# Fitting a minibinder to a Dorea GBS Bsp-like repeat protein

The site on this GBS Bsp-like repeat-containing protein from Dorea posed a mixed chemical problem. Built largely from loops, it set aromatic rings that invite burial beside asparagines and a histidine, whose polar groups need water or hydrogen-bond partners.

Target sequence: MWYNHGSLTGEIAVGEYDYHTAALPVIVYNIANDDSIASVTAVVWHNEDQSDLQWVELPQNEDGTYSTNVNIANFNFVLGEYHIHVYAVNTDGQQYFLGEGMGSVQ

Starting binder, 78 residues: NNYSPTKQKLFQVEGIPADTTEAELEAKGEELRQRIISHMRAKDPEIIILSVEVTYERDAKGDWAHFARLLFKDKLPQ

This is the structural model for those sequences.
């Protein structure tokens, strides 16, 4: 019997944009019941119609958090607010929406 | 006169479809070059941009990637 089937959450932190590297840092932490997670992926976009949507994988760090630098060069250096939705896939193949964040690229 | 030694930064644009033509790659590369220049000048209006060289190569998946090498100097604090 699954306790939190279809409901798994974490905390999303979006760091300060570094224009010298075109990097927008994203970290996911405090994932409840995380010993069954196989992968963590973010969907990132700037345009309201999501036409620039890209999938970004977040590898796991040694401390159990997941993080990456979103490469703003892949979004043609467009300035503004970037939306970040984070998903996990567990070892059983089930997908969960972990949460969302927003980053300012200025 | 009150500028840093030459600095280098590298940028990469990934995931360009494998079937992109050479002509399209060249055009996308020129666009990337101009966007880097505009982006750096917007963030640092006194920047001296010496060059932006863009190349492209196949990645491990067979897709294209652009690689851009920016050489520049920034103004030192007074």
């Amino acid at each position: 019997m699954w306790y939190n089937h279809g409901s798994l959450t974490g905390e999303i932190a979006v760091g300060e944009y570094d224009y010298h590297t075109a990097a927008l840092p994203v970290i996911v932490y405090n994932i409840a019941n995380d010993d069954s997670i196989a992968s963590v992926t973010a969907v990132v976009w700037h345009n309201e119609d999501q036409s620039d949507l890209q999938w970004v994988e977040l590898p796991q760090n040694e401390d159990g958090t997941y993080s990456t630098n979103v490469n703003i060069a892949n979004f043609n250096f467009v300035l503004g607010e970037y939306h970040i939705h984070v998903y996990a896939v567990n070892t059983d193949g089930q997908q969960y929406f972990l949460g969302e964040g927003m980053g300012s690229v200025q | 006169n009150n500028y840093s030694p030459t600095k280098q930064k590298l940028f990469q644009v990934e995931g360009i479809p494998a079937d992109t033509t050479e002509a399209e790659l060249e055009a996308k590369g020129e666009e990337l070059r101009q966007r880097i220049i505009s982006h750096m000048r917007a963030k640092d209006p006194e920047i001296i941009i010496l060059s932006v060289e863009v190349t492209y190569e196949r990645d491990a998946k067979g897709d294209w990637a652009h690689f851009a090498r920016l050489l520049f100097k920034d103004k030192l604090p007074q």

The binder's first strand and the following loop ran past target H20, A22, N71, A73 and N74. Its first helix faced target Y17, Y19, N76 and Q106, and both strand and helix met target F77. All structures and effects on binding described here came from computation, not experiment. Each mutant was compared with the baseline, the best design up to that point.

## 1. V13T

The change was V13T, and the predicted hold on the target became far looser. In the first strand, valine had rested against target A73, whereas the mutant could not be placed reliably. Threonine swaps a methyl for a hydroxyl, which may have been held near the interface without a partner. Valine stayed.

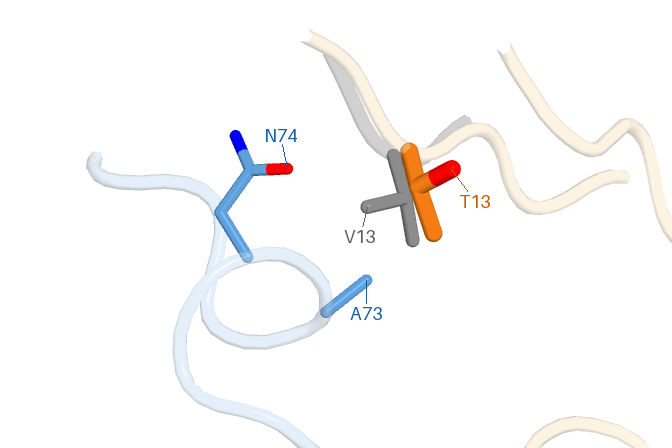
V13T beside target A73 and N74, with the old side chain gray, the new one orange and target residues blue. These views use one predicted model apiece and draw its polar contacts as dashes; the text counts only contacts that most of the models share.

## 2. I36L

With I36L, predicted affinity improved greatly over the baseline. Both side chains lay against target F77 from the first helix, while contacts from binder K9 to target H20 and binder H39 to target Y19 dropped away. The contacts did not explain the gain, though leucine's branching may have suited the helix and the ring better. I36L was carried forward.

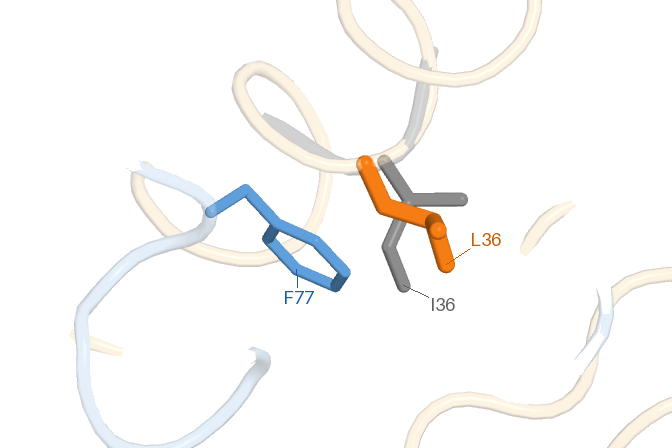
I36L beside target F77.

## 3. F11I

Carrying F11I, the binder was severely impaired in predicted binding. The first-strand phenylalanine had spanned target H20, T21, A22 and F77, and no dependable complex emerged without it. The smaller, branched isoleucine probably could not cover the same surface as a flat ring. F11 was kept.

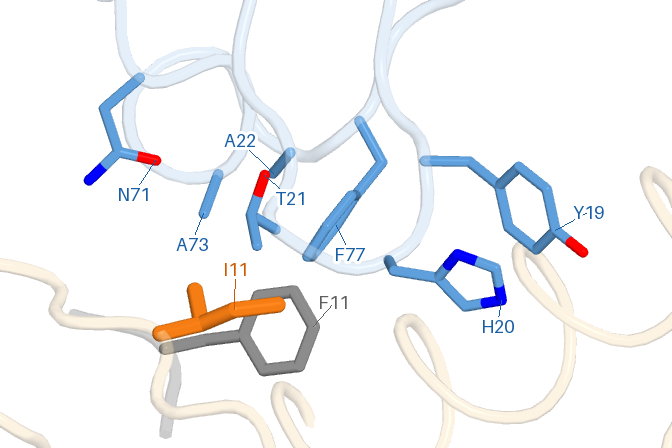
F11I among target Y19, H20, T21, A22 and F77.

## 4. E14L

The E14L mutant fell far short of the baseline in modelled binding. This loop glutamate had formed a backbone hydrogen bond to target N74, and with leucine the binding arrangement became uncertain. Leucine offers the same backbone groups, so that contact did not account for the loss. The mutation was dropped.

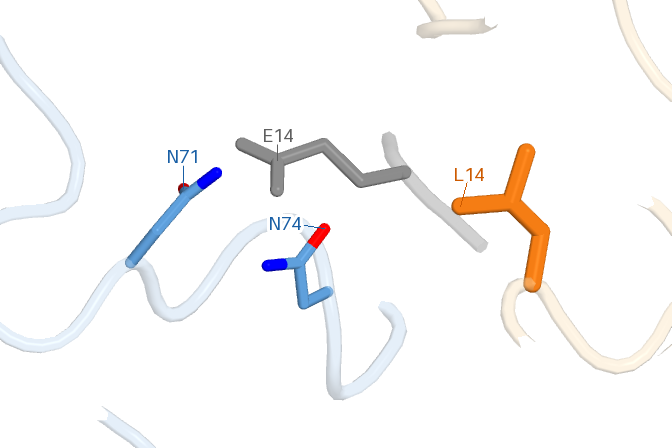
E14L laid onto the earlier design's pose, near target N71 and N74.

## 5. K9D and R35A

In this binder, K9D with R35A strongly boosted predicted binding. On the first strand, lysine had only grazed target H20 and T21, whereas aspartate lay against H20 and hydrogen-bonded to it. On the helix, alanine gave up arginine's hydrogen bond to the backbone of target N76 and only brushed N76 and F77. Binder E14 gained a hydrogen bond to target N74, and binder L32 met target F77.

A short carboxylate plausibly suited the histidine, and removing arginine may have let the helix settle, but neither mutation was tested alone. Both entered the baseline.

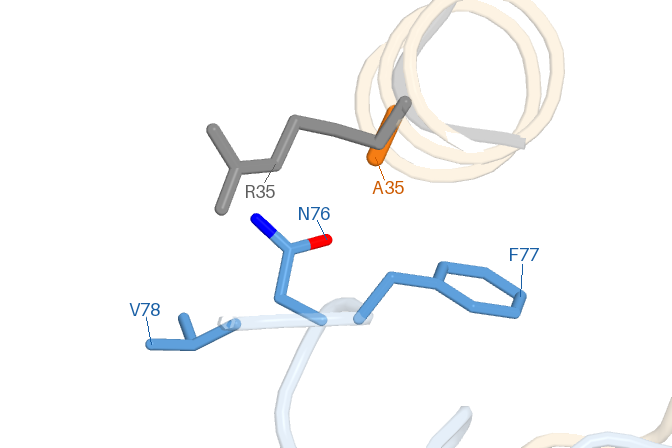
R35A beside target N76, F77 and V78.

## 6. F11V and E14N

The changes were F11V and E14N, and the computed hold was far looser. Binder F11 had covered target H20, T21, A22 and F77, and binder E14 had hydrogen-bonded to target N74. The mutant gave no trustworthy pose. Loss of the ring was a plausible cause, as with F11I, although E14N may have contributed. Neither was kept.

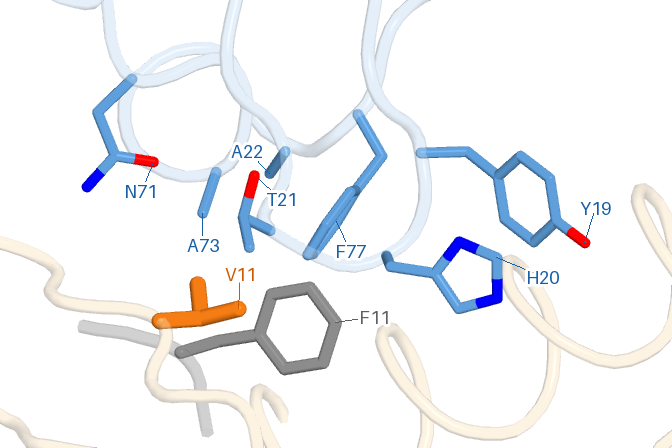
F11V among target Y19, H20, T21, A22 and F77.

## 7. L32F

With L32F, predicted affinity stayed about level with the baseline. Phenylalanine contacted target F77 from the helix as leucine had, and binder A35 also settled against that ring. Aromatic bulk apparently added little to what leucine supplied, and L32 remained.

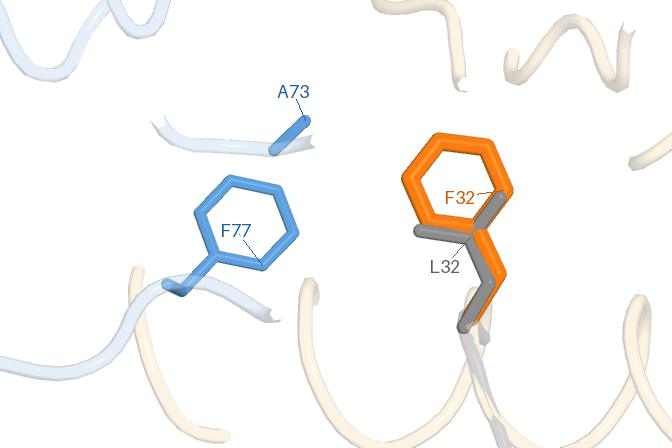
L32F beside target A73 and F77.

## 8. L36Y and H39Y

Carrying L36Y and H39Y, the binder was predicted to bind far more weakly. Both original helix residues had touched target F77, and H39 had also leaned on target Y17 and Y19, with a hydrogen bond to Y17. The mutant had no well-defined placement. Either tyrosine could have crowded this aromatic cluster, and the pair was set aside.

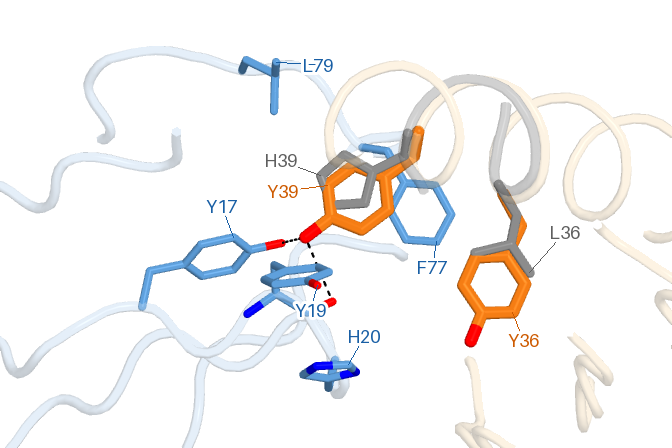
H39Y and L36Y among target Y17, Y19, H20, F77 and L79.

## 9. L36Y

The single L36Y mutant underperformed the baseline by a wide margin in computed binding. Leucine's contact with target F77 again gave way to an uncertain complex. L36Y was thus sufficient for a large loss, leaving the effect of H39Y unknown. The space that took isoleucine and preferred leucine was probably too tight for a long, hydroxyl-tipped ring. Leucine stayed.

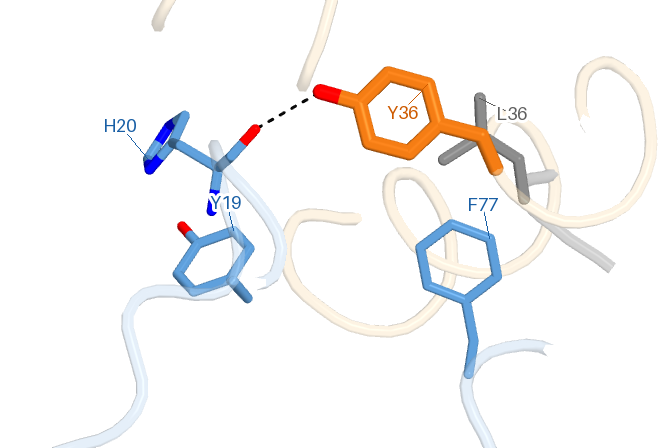
L36Y near target Y19, H20 and F77.

## 10. E14K and L32Q

Together, E14K and L32Q reduced predicted binding. In the loop, lysine lost glutamate's hydrogen bonds to target N74 and scarcely reached it. Glutamine preserved the helix contact with target F77, and binder H39 gained a hydrogen bond to that residue's backbone. The detached loop or a polar amide against the ring could have been responsible. Neither mutation was retained.

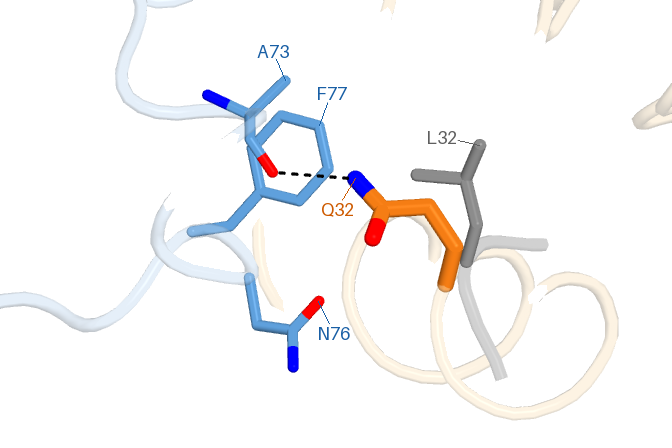
L32Q beside target A73, N76 and F77.

## 11. E14T and M40W

The changes were E14T and M40W, and the modelled hold loosened. Threonine preserved the loop's hydrogen bonds to target N74. On the helix, tryptophan kept methionine's contact with target Y19 and extended to H20. Binder A35 also met target N76, and binder H39 bonded to the backbone of target F77. These added contacts did not explain the decline, which could not be assigned to either mutation. The baseline stood.

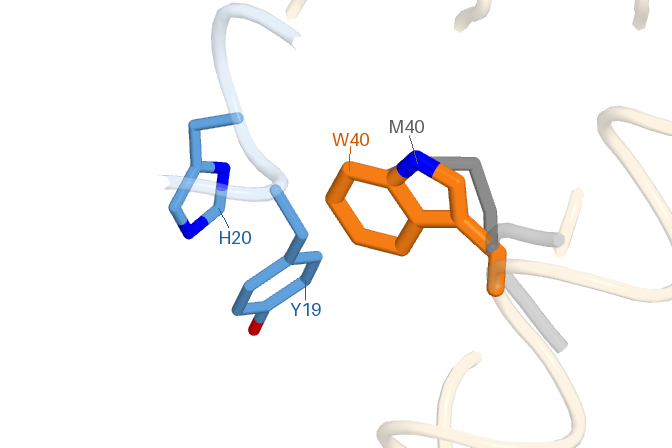
M40W beside target Y19 and H20.

## 12. Q12N and F72Y

With Q12N and F72Y, the baseline's predicted affinity was roughly retained. In the first strand, asparagine kept the backbone hydrogen bond to target N71 and added a side-chain bond. In the third strand, tyrosine stayed against target H20 and also hydrogen-bonded to it. Binder E14, however, lost its side-chain bond to target N74. The new bonds may only have repaid that loss and the cost of shedding water. Neither mutation was adopted.

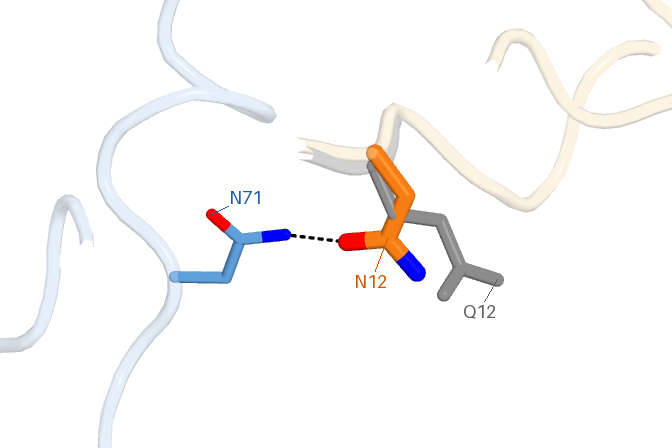
Q12N beside target N71.

## 13. K43F and A68L

Carrying K43F and A68L, the binder improved on the baseline in predicted binding. The helix lysine had contacted target Y19 and Q106, hydrogen-bonding to the latter's backbone. Phenylalanine surrendered that bond but reached across target Y17, Y19, L79, V105 and Q106. In the third strand, leucine just brushed target F77, where alanine had made no lasting contact.

Binder L32 shifted from target F77 to N76, which also gained contact with binder A35 and a hydrogen bond from binder E31. Covering a largely nonpolar patch with a ring was a plausible benefit, but the mutations were never separated. Both were carried forward.

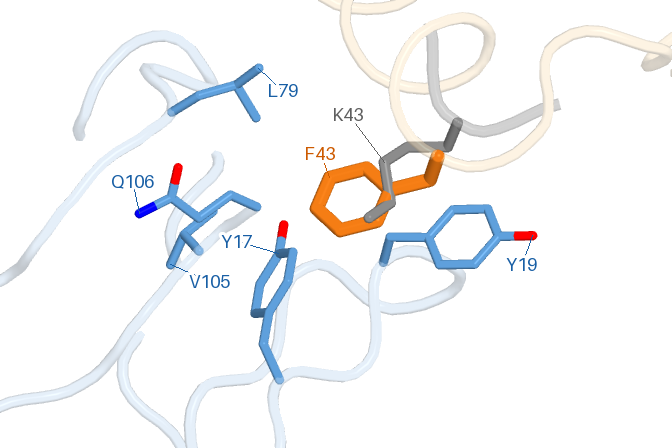
K43F among target Y17, Y19, L79, V105 and Q106.

## 14. E14D and Y56W

The mutant with E14D and Y56W roughly matched the baseline in computed binding. The shorter aspartate kept only the backbone hydrogen bond to target N74, suggesting that the side-chain bond was dispensable. Binder position 56, in the second strand, had no persistent target contact with either ring. The baseline was unchanged.

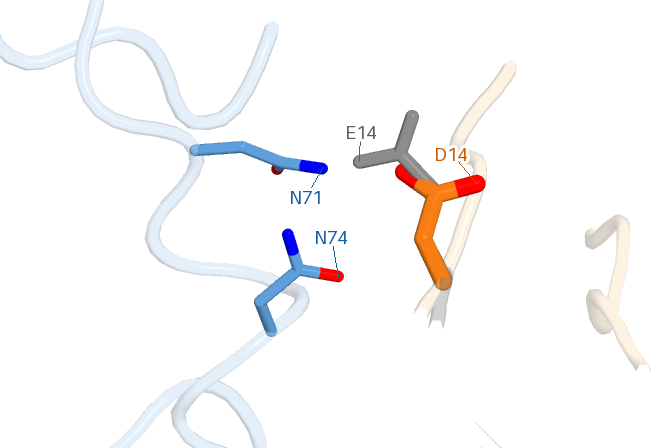
E14D near target N71 and N74.

## 15. V13K

In this binder, V13K did not appreciably alter predicted binding. Lysine kept valine's contact with target A73, reached N74 and hydrogen-bonded to N76. Binder E14 gained a bond to target N71 and binder L32 returned to target F77, but binder E31 lost its bond to N76 and binder A35 left N76 and F77.

These exchanges may have cancelled out. Unlike threonine, lysine could perhaps offer A73 hydrocarbon while holding its polar tip farther away, although the two were tested on different baselines. Valine remained.

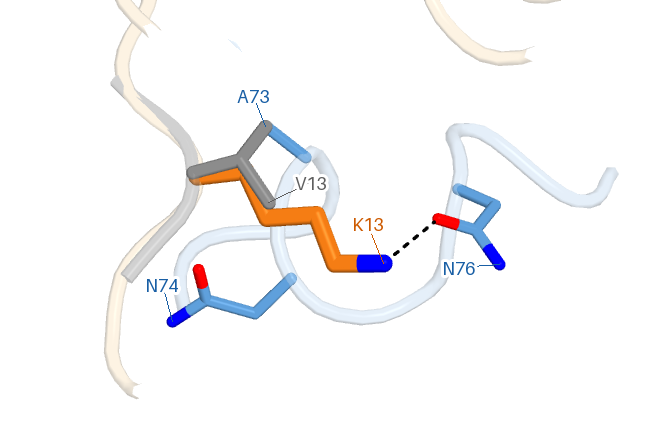
V13K beside target A73, N74 and N76.

## 16. E14W

The change was E14W, and the predicted hold was neither clearly tighter nor looser. Tryptophan kept the loop's backbone hydrogen bond to target N74 and replaced the side-chain bond with packing against target N71 and N74. The earlier loss with leucine therefore seemed not to reflect a general need for charge here. E14 was kept.

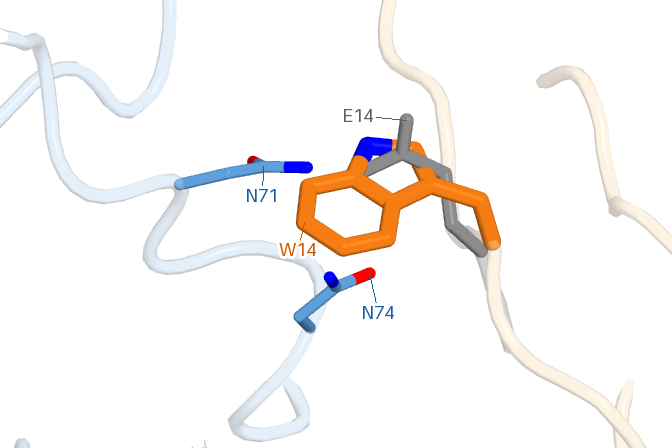
E14W near target N71 and N74.

## The best design and what the predictions favored

The best design carried K9D, R35A, I36L, K43F and A68L. Its interface was modelled with confidence, and its predicted binding was far better than that of the start.

Final sequence: NNYSPTKQDLFQVEGIPADTTEAELEAKGEELRQALISHMRAFDPEIIILSVEVTYERDAKGDWAHFLRLLFKDKLPQ

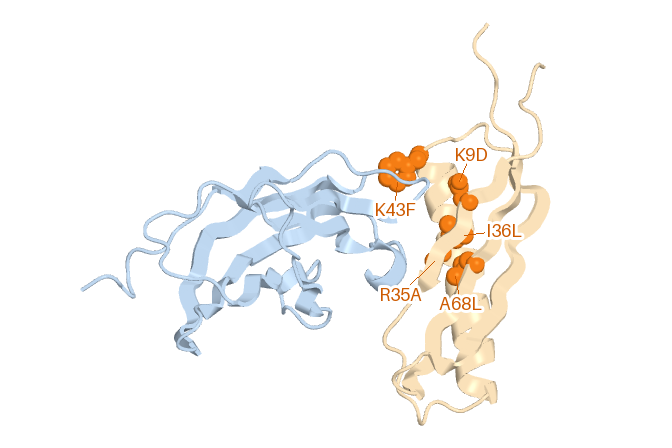
The final complex, with the target pale blue, the binder pale orange and side chains that differ from the start as orange spheres.

The predictions favored well-fitted nonpolar cover around target F77: phenylalanine at binder position 11, extending over target H20, T21 and A22, and leucine at binder position 36. Binder H39 and M40 continued that surface onto target Y17 and Y19. Aspartate at position 9, facing target H20, was favored together with a small alanine at 35. Phenylalanine at 43, on the patch around target L79 and V105, was favored together with leucine at 68.

Along the polar edge, the best design kept backbone hydrogen bonds from binder positions 12 and 14 to target N71 and N74, and extra side-chain bonds brought no clear predicted gain. Position 13 accepted valine or lysine against target A73, and position 14 accepted glutamate, aspartate or tryptophan. The predictions disfavored smaller aliphatic residues at 11, threonine at 13, leucine at 14 and tyrosine at 36, and, less strongly, the pairs E14K with L32Q and E14T with M40W.